# Substitutions in a Nanobody Against an SDR Family Oxidoreductase

The target is an SDR family oxidoreductase, and the sequence shown may be only one of its domains.

Target sequence: MTGSTGRVAIITGSESGIGRAIAVALAEQGCDVGITWYRDEAAGQATAEEVRSLGRRAEVRHLDLTRLPQAADVVDELAESLGGVDVLVNDAGTGHVTPLLDLDLATWRTVLATDLDGAFLCLQRAARRMVAAGRGGRIVNITSVHEHQPRVGAAAYCAAKGGLGLLTRVAAIELAEHGITVNAVAPGEIATPMTGQEDEDPTGPGHERPGVPLRRPGDAREVAAVVAFLASAAAGYVTGASWAVDGGMLQMGPMAGSHLDSDDWRRP

Starting nanobody, numbered sequentially along the chain: QVQLQESGGGLVQAGGSLRLSCAASGSLSSFRAVGWYRQAPGKQREFVAISVKSRSSYAGSVKGRFTISRDNAKNTVYLQMNSLEPEDTAVYYCNVNSDDKTYWGQGTQVTVSA

This is the structural model for those sequences.
Amino acid sequence: MTGSTGRVAIITGSESGIGRAIAVALAEQGCDVGITWYRDEAAGQATAEEVRSLGRRAEVRHLDLTRLPQAADVVDELAESLGGVDVLVNDAGTGHVTPLLDLDLATWRTVLATDLDGAFLCLQRAARRMVAAGRGGRIVNITSVHEHQPRVGAAAYCAAKGGLGLLTRVAAIELAEHGITVNAVAPGEIATPMTGQEDEDPTGPGHERPGVPLRRPGDAREVAAVVAFLASAAAGYVTGASWAVDGGMLQMGPMAGSHLDSDDWRRP
Amino acid sequence: QVQLQESGGGLVQAGGSLRLSCAASGSLSSFRAVGWYRQAPGKQREFVAISVKSRSSYAGSVKGRFTISRDNAKNTVYLQMNSLEPEDTAVYYCNVNSDDKTYWGQGTQVTVSA
């Protein structure tokens, strides 16, 4: 009998990395998945085919969040193709590192458009559809530890992610009456599989991480597991939260221990 | 670094067939996806076919006429192209995808004459 009524999840920025891992994790939970790509269509098609290999439907669209507001139409297009939207994950984004005094307005605007304005518009489009459908929903915004803590050279990124964190909290309050939860997941350092370096030991020489208590980068699937929980029915009482997936990074600072110029801080 | 080399292109009359090959320098089983794209003169590169594990998907314009396959023992990806039309004229590129990176070949020309 046709008419599979599995949930529909849309993940922006899902051609690779964290977004890809989230797409796969939600497909494993039985979601049909909307996938977007920005720079690498072949990667987006690969993510879609991975979802299909799990027995779910996948649809692929190009998304350029600097072309707003029209770029947010992608949410409506994917929802129409897949028969709705029950989960939205905002993961599309970009970073930029330059000293504050050298940061030009065009770059500032590009980061804010992609990481904040685009996420807002995609959230709004998905939420309107969730409200109209009357079945509740789940919205998860992928922020960063830099939602909460600064990074030298990342002024626009930190502004965008901080704004997205507070937008998450506003949306959580406003959408609760509709059975929609809205949460942030704030990744720390996550390993990006780099060609020619996937086999290196992340804890070996040259990979020291004194600012990460677990002494390693996270895996994209570790972030995806938290997102999948927040997207599940079991998480229905969690809203307005920002959950760090960061190996303890947000807890570090001068008062975390002594001897901050080496790993000696780990010992009294 | 993965190297890909396509072969098997050429000139064929409409209705004919060609089989493209793409030899990979690394193990095909280590990639999440293998695929084919094409680019006609003056147009953007467009999706043709993709294979993940035992599944394959195709662009609508080639579905039923083209078949992607692979031979992991030979580290080679194939594209069997049947019932060729003049609109299939393009440079065909194979690709493989390893997590966050897609590797491309240099392309092989396919020309379909009326």

The structures here are computed models, and every statement that one design binds better or worse than another comes from predicted interface scores, not from measured affinities.

## Step 1: I50F

The first substitution was in CDR2 of the binder. I50 packed against Q45, A46 and E49, neighbors on a helix of the target. I50F exchanged this branched aliphatic side chain for a larger, aromatic one.

The predicted verdict for the I50F variant was a badly impaired binder, so the parent kept I50. The model did not place F50 reliably against the target, so no new contacts can be read from it. A likely reason is size: the space that held isoleucine may not have admitted a phenyl ring.

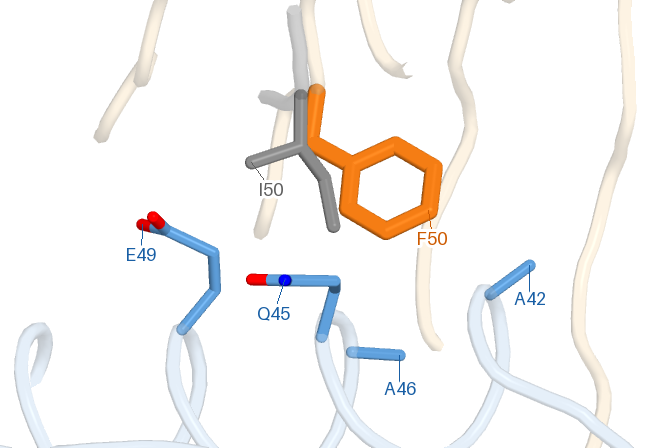
Close-up of I50F, with the old side chain in gray, the new one in orange and the target's A42, Q45, A46 and E49 in blue. Only one of the repeated predictions is pictured each time, with dashes for its possible hydrogen bonds; a bond that most other predictions lack is treated as absent in the text.

## Step 2: N97D

N97 lies in CDR3. In the parent it made only slight contact with the target's A43 and A46, two small residues on the same helix. N97D kept the side chain's size almost unchanged but gave it a negative charge.

With N97D made, the binder was predicted to bind the target far worse, and N97 stayed. The variant had no dependable modelled pose, so the fate of the contacts is unknown. The probable problem is charge, since alanine side chains offer a carboxylate nothing to pair with.

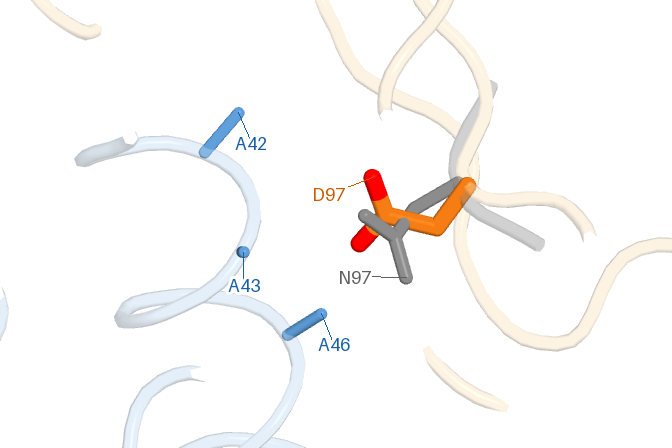
Close-up of N97D laid onto the earlier design's pose, near the target's A42, A43 and A46.

## Step 3: N97V

The same position was then given a different character. N97V replaced the polar amide, still only grazing A43 and A46, with a compact hydrophobic side chain.

Versus the parent, N97V was predicted to bind better, and V97 was carried forward. In the model V97 packed against A42, A43 and A46, although the binder's R32 lost its packing on A46. Valine probably suited the site because a small nonpolar side chain matches a surface of alanines.

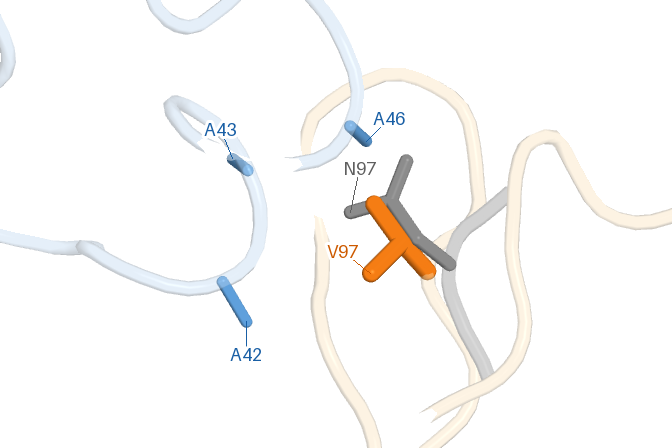
Close-up of N97V beside the target's A42, A43 and A46.

## Step 4: R32Y and D100S

This step combined two substitutions. R32, in CDR1, was the most connected residue of the binder: it formed a salt bridge with the target's E50, hydrogen bonds to T47 and to the backbone of E15 and A43, and packed on R20 despite the like charge there. D100, in CDR3, had no steady contact. R32Y brought in an uncharged aromatic ring, and D100S a small polar side chain.

It seemed from the prediction that R32Y and D100S, placed together in the parent, were strongly unfavorable to binding. Neither was kept. Y32 still packed on R20, A46 and E50 and hydrogen-bonded to E50, while S100 only brushed M194. K53 of the binder gained a salt bridge with E50. The loss may reflect the missing arginine charge and its hydrogen bonds, but the pair was not separated here.

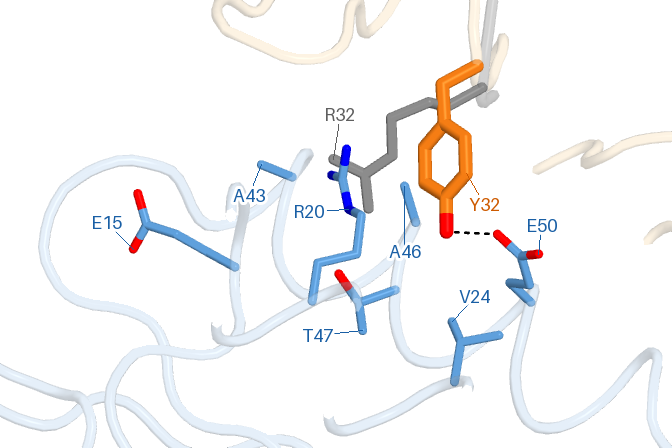
Close-up of R32Y among the target's E15, R20, A46, T47 and E50.

## Step 5: F31T and V97Y

F31, in CDR1, had no steady contact with the target. V97 packed on A42, A43 and A46. F31T removed an aromatic ring from the first position, and V97Y put one at the second.

After F31T and V97Y, the predicted affinity for the target was far lower, so F31 and V97 both remained. Neither new side chain could be placed with confidence. Tyrosine may simply be too large for the spot that valine filled, though the F31T change could also have contributed.

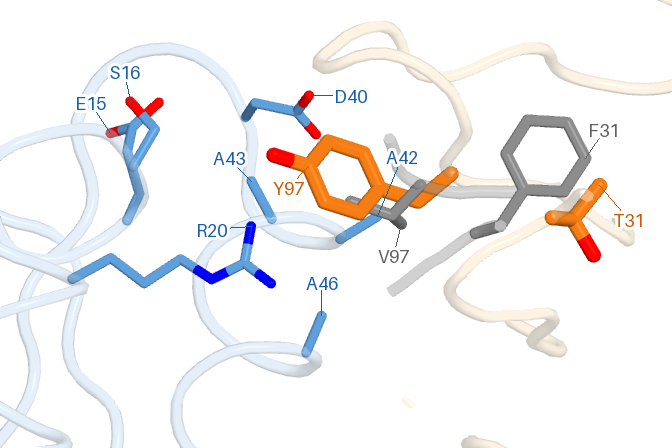
Close-up of V97Y and F31T, with the target's D40, A42, A43 and A46 among the residues drawn.

## Step 6: A33L and S56V

A33, in CDR1, packed on the target's A46. S56, in CDR2, made a marginal contact with E49. A33L enlarged the first side chain, and S56V turned the second from polar to hydrophobic.

It was through A33L and S56V that the binder was modified, and its predicted affinity for the target fell steeply. The parent was unchanged. With no reliable pose for either residue, the contacts cannot say which one did the harm. Crowding by leucine, where only a methyl group had faced A46, is one plausible cause.

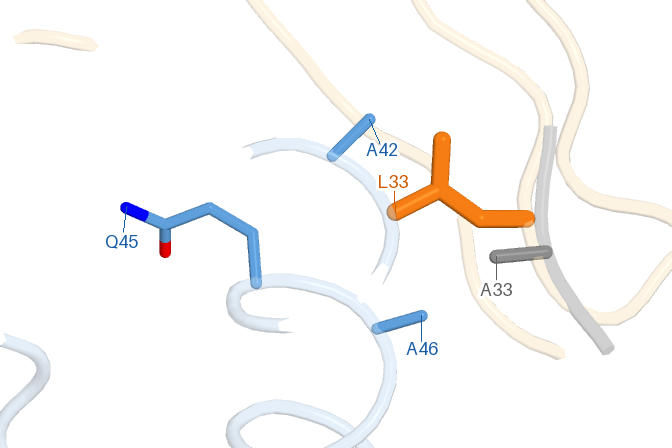
Close-up of A33L near the target's A42, Q45 and A46.

## Step 7: V52P and S98P

Both substitutions introduced proline. V52, in CDR2, packed on the target's E49, while S98, in CDR3, had no steady contact.

The entry for the V52P and S98P variant carried a predicted verdict of a severely impaired binder, and both original residues stayed. Neither proline had a trustworthy modelled position. Proline restricts the backbone, so one or both loops may have lost a shape the interface needed, but the two effects cannot be told apart.

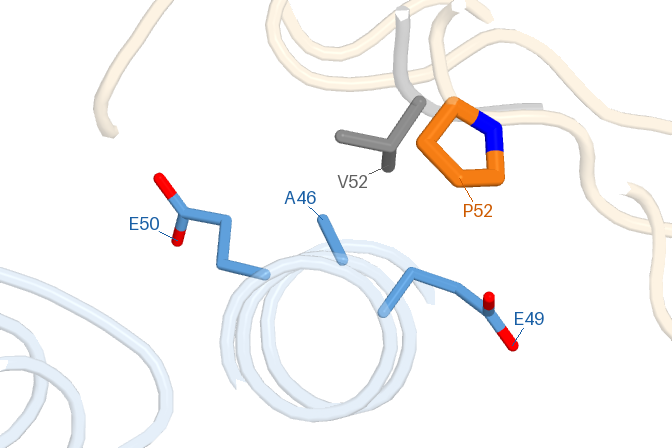
Close-up of V52P near the target's A46, E49 and E50.

## Step 8: D99N

D99, in CDR3, lay close to the target's R20, S16 and P193 but touched them only lightly in this parent. D99N removed its negative charge and left its size nearly the same.

With D99N made, the binder was predicted to bind the target about equally well, and the parent kept D99. N99 hydrogen-bonded to R20 and to the backbone of Q197, packed on P193 and G196, and shared a backbone-to-backbone hydrogen bond with G196. These additions might suggest a gain, yet none was predicted. Losing a charge opposite R20 may have offset them.

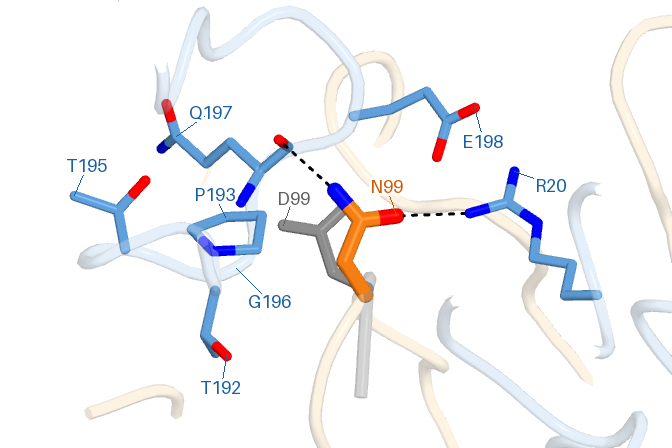
Close-up of D99N near the target's R20, P193, G196 and Q197.

## Step 9: V52T and D100S

V52 packed on the target's E49, and D100 still had no steady contact. V52T kept a branched side chain of similar size but added a hydroxyl. D100S, seen earlier beside R32Y, now came with a different partner.

Versus the parent, the V52T and D100S pair was predicted to bind better, and T52 and S100 were both carried forward. T52 packed on E49 as valine had, S100 lightly touched P193 and T195, and R32 regained its packing on A46. Removing the charge of D100 may have helped near a loop that contains acidic residues, but the pair shares the credit.

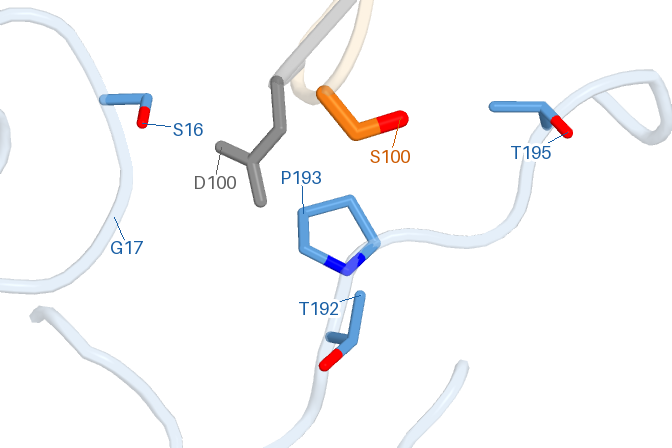
Close-up of D100S near the target's P193 and T195.

## Step 10: V97M and T102V

V97 packed on A42 and A43 in this parent. T102, also in CDR3, hydrogen-bonded to the target's D40 and packed on A42. V97M introduced a longer, more flexible hydrophobic side chain, and T102V removed a hydroxyl.

It seemed from the prediction that V97M and T102V, when placed in the parent, were highly unfavorable to binding, so neither was adopted. M97 packed only on A42, and V102 packed on D40 without the hydrogen bond. Leaving the charged D40 without its polar partner is a likely cost, though the methionine may have added to it.

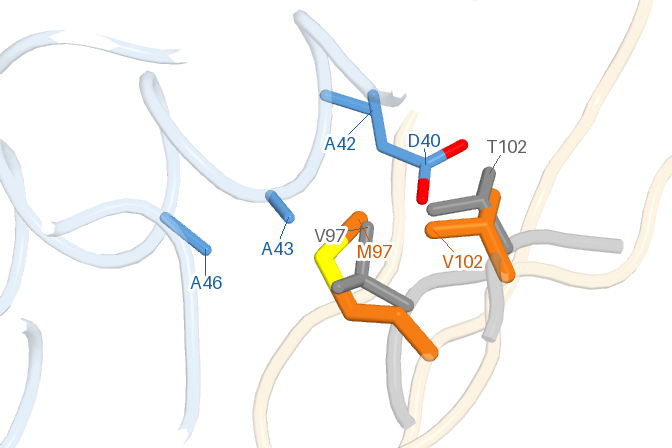
Close-up of V97M and T102V beside the target's D40, A42, A43 and A46.

## Step 11: A33Y and S100V

A33 now touched A46 only lightly, and S100 did the same with P193 and T195. A33Y placed a large aromatic side chain in CDR1, while S100V replaced a hydroxyl in CDR3 with a hydrophobic group.

After A33Y and S100V, the predicted affinity for the target was much lower, and the parent kept A33 and S100. Neither new residue had a dependable pose. As with A33L, added bulk at position 33 is a reasonable suspect, but here too it had company.

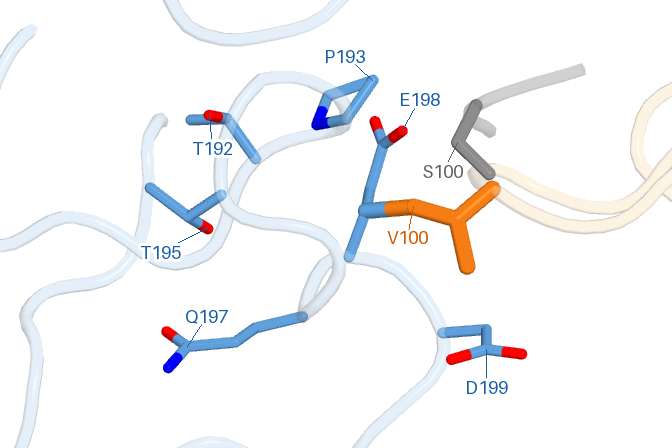
Close-up of S100V near the target's P193, T195, E198 and D199.

## Step 12: S30R and R55S

S30, in CDR1, had no steady contact. R55, in CDR2, formed a salt bridge with the target's E49 and packed on R52 and S53. S30R added a long, positively charged side chain, and R55S took one away.

It was through S30R and R55S that the binder was modified, and its predicted affinity for the target rose. R30 and S55 both entered the parent. R30 barely reached D199. S55 exchanged the salt bridge for a hydrogen bond to E49 and still packed on S53. Elsewhere, the backbone of S56 gained a hydrogen bond to E49, and S100 and Y103 each gained one to E198. Relief from the like charge of the target's R52 may have favored S55.

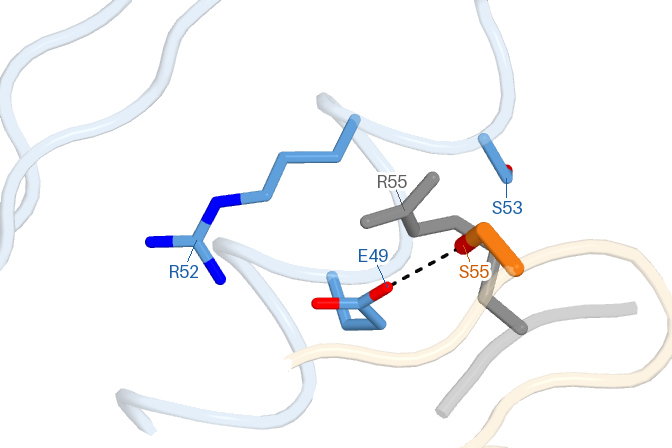
Close-up of R55S near the target's E49, R52 and S53.

## Step 13: R32N

R32 retained its full set of contacts: the salt bridge with E50, hydrogen bonds to T47 and to the backbone of E15 and A43, and packing on R20, A46 and E50. R32N substituted a shorter, uncharged polar side chain.

The predicted verdict on the R32N variant was a greatly impaired binder, and R32 stayed. The model gave no pose for N32 that could be relied on. Asparagine can form hydrogen bonds but not a salt bridge with E50, which probably accounts for part of the loss.

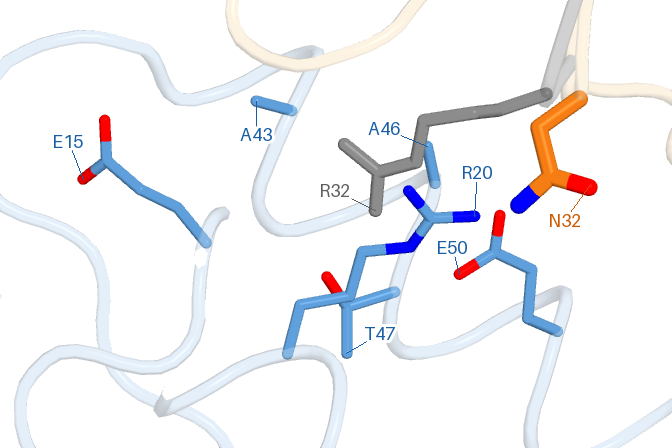
Close-up of R32N laid onto the earlier design's pose, near the target's E15, R20, A43, T47 and E50.

## Step 14: R30S

R30S returned position 30 to its original serine while leaving S55 in place. R30 had made only a faint contact with D199.

With R30S made, the binder was predicted to bind the target about equally well, and the parent kept R30. S30 had no steady contact, and R32 lost its packing on A46. A weak contact at the edge probably contributed little. The result also suggests that R55S, rather than S30R, accounted for most of the gain when the two came together.

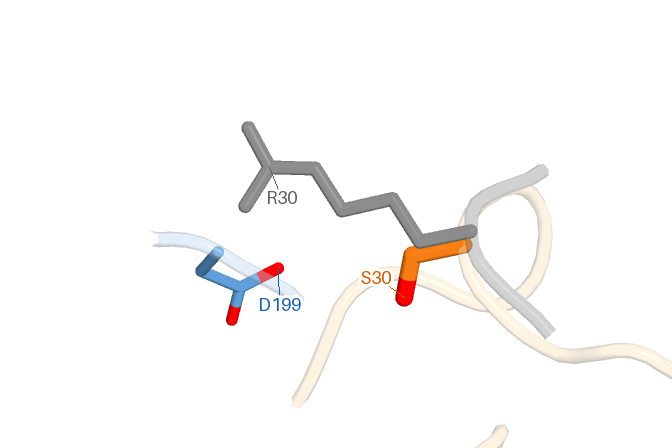
Close-up of R30S near the target's D199.

## The Final Design

The best design was the parent left standing after the last step. It carries S30R, V52T, R55S, N97V and D100S, and is predicted to bind far better than the starting nanobody.

Final nanobody sequence: QVQLQESGGGLVQAGGSLRLSCAASGSLSRFRAVGWYRQAPGKQREFVAISTKSSSSYAGSVKGRFTISRDNAKNTVYLQMNSLEPEDTAVYYCNVVSDSKTYWGQGTQVTVSA

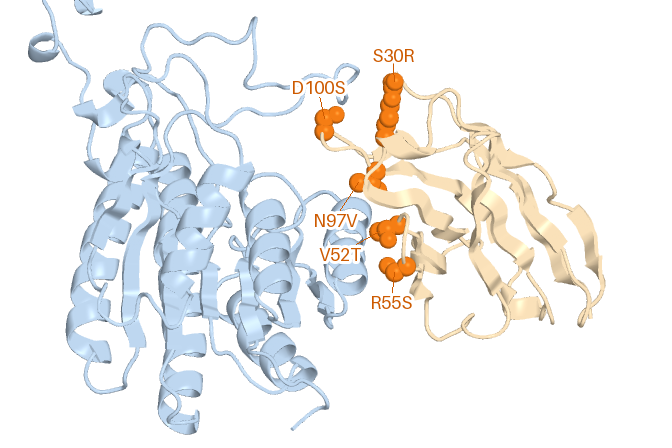
The whole final complex, with the target in pale blue, the binder in pale orange and the side chains that differ from the start as orange spheres.

## What This Target Wants from a Binder

The predictions favor a binder that fits closely against the helix running from E41 to S53 and makes polar contacts around it. R32 is the clearest anchor. Its positive charge answers E50, and both replacements tried, tyrosine in a pair and asparagine alone, were predicted to be much worse.

Around A42, A43 and A46, small hydrophobic side chains look best. At position 97, valine was favored over asparagine, and aspartate was strongly disfavored. Tyrosine and methionine also fared badly there, though each had a partner. Phenylalanine at position 50 was too costly, so I50 is worth keeping. A33 is best left small, with the caution that leucine and tyrosine were tested only in pairs.

Near E49, the predictions favor modest side chains: serine at 55 and, less certainly, threonine at 52. Proline at 52 is best avoided, although S98P accompanied it. In CDR3, T102 is worth preserving for its hydrogen bond to D40, and serine at 100 looks suitable beside P193 and E198. Both lessons rest on paired substitutions. Positions 30 and 99 were more forgiving, since the single changes tried there made little predicted difference.

The broader lesson is that fit and matching chemistry count for more than the number of contacts. D99N gained several without a predicted benefit, while R55S gave up a salt bridge and probably helped.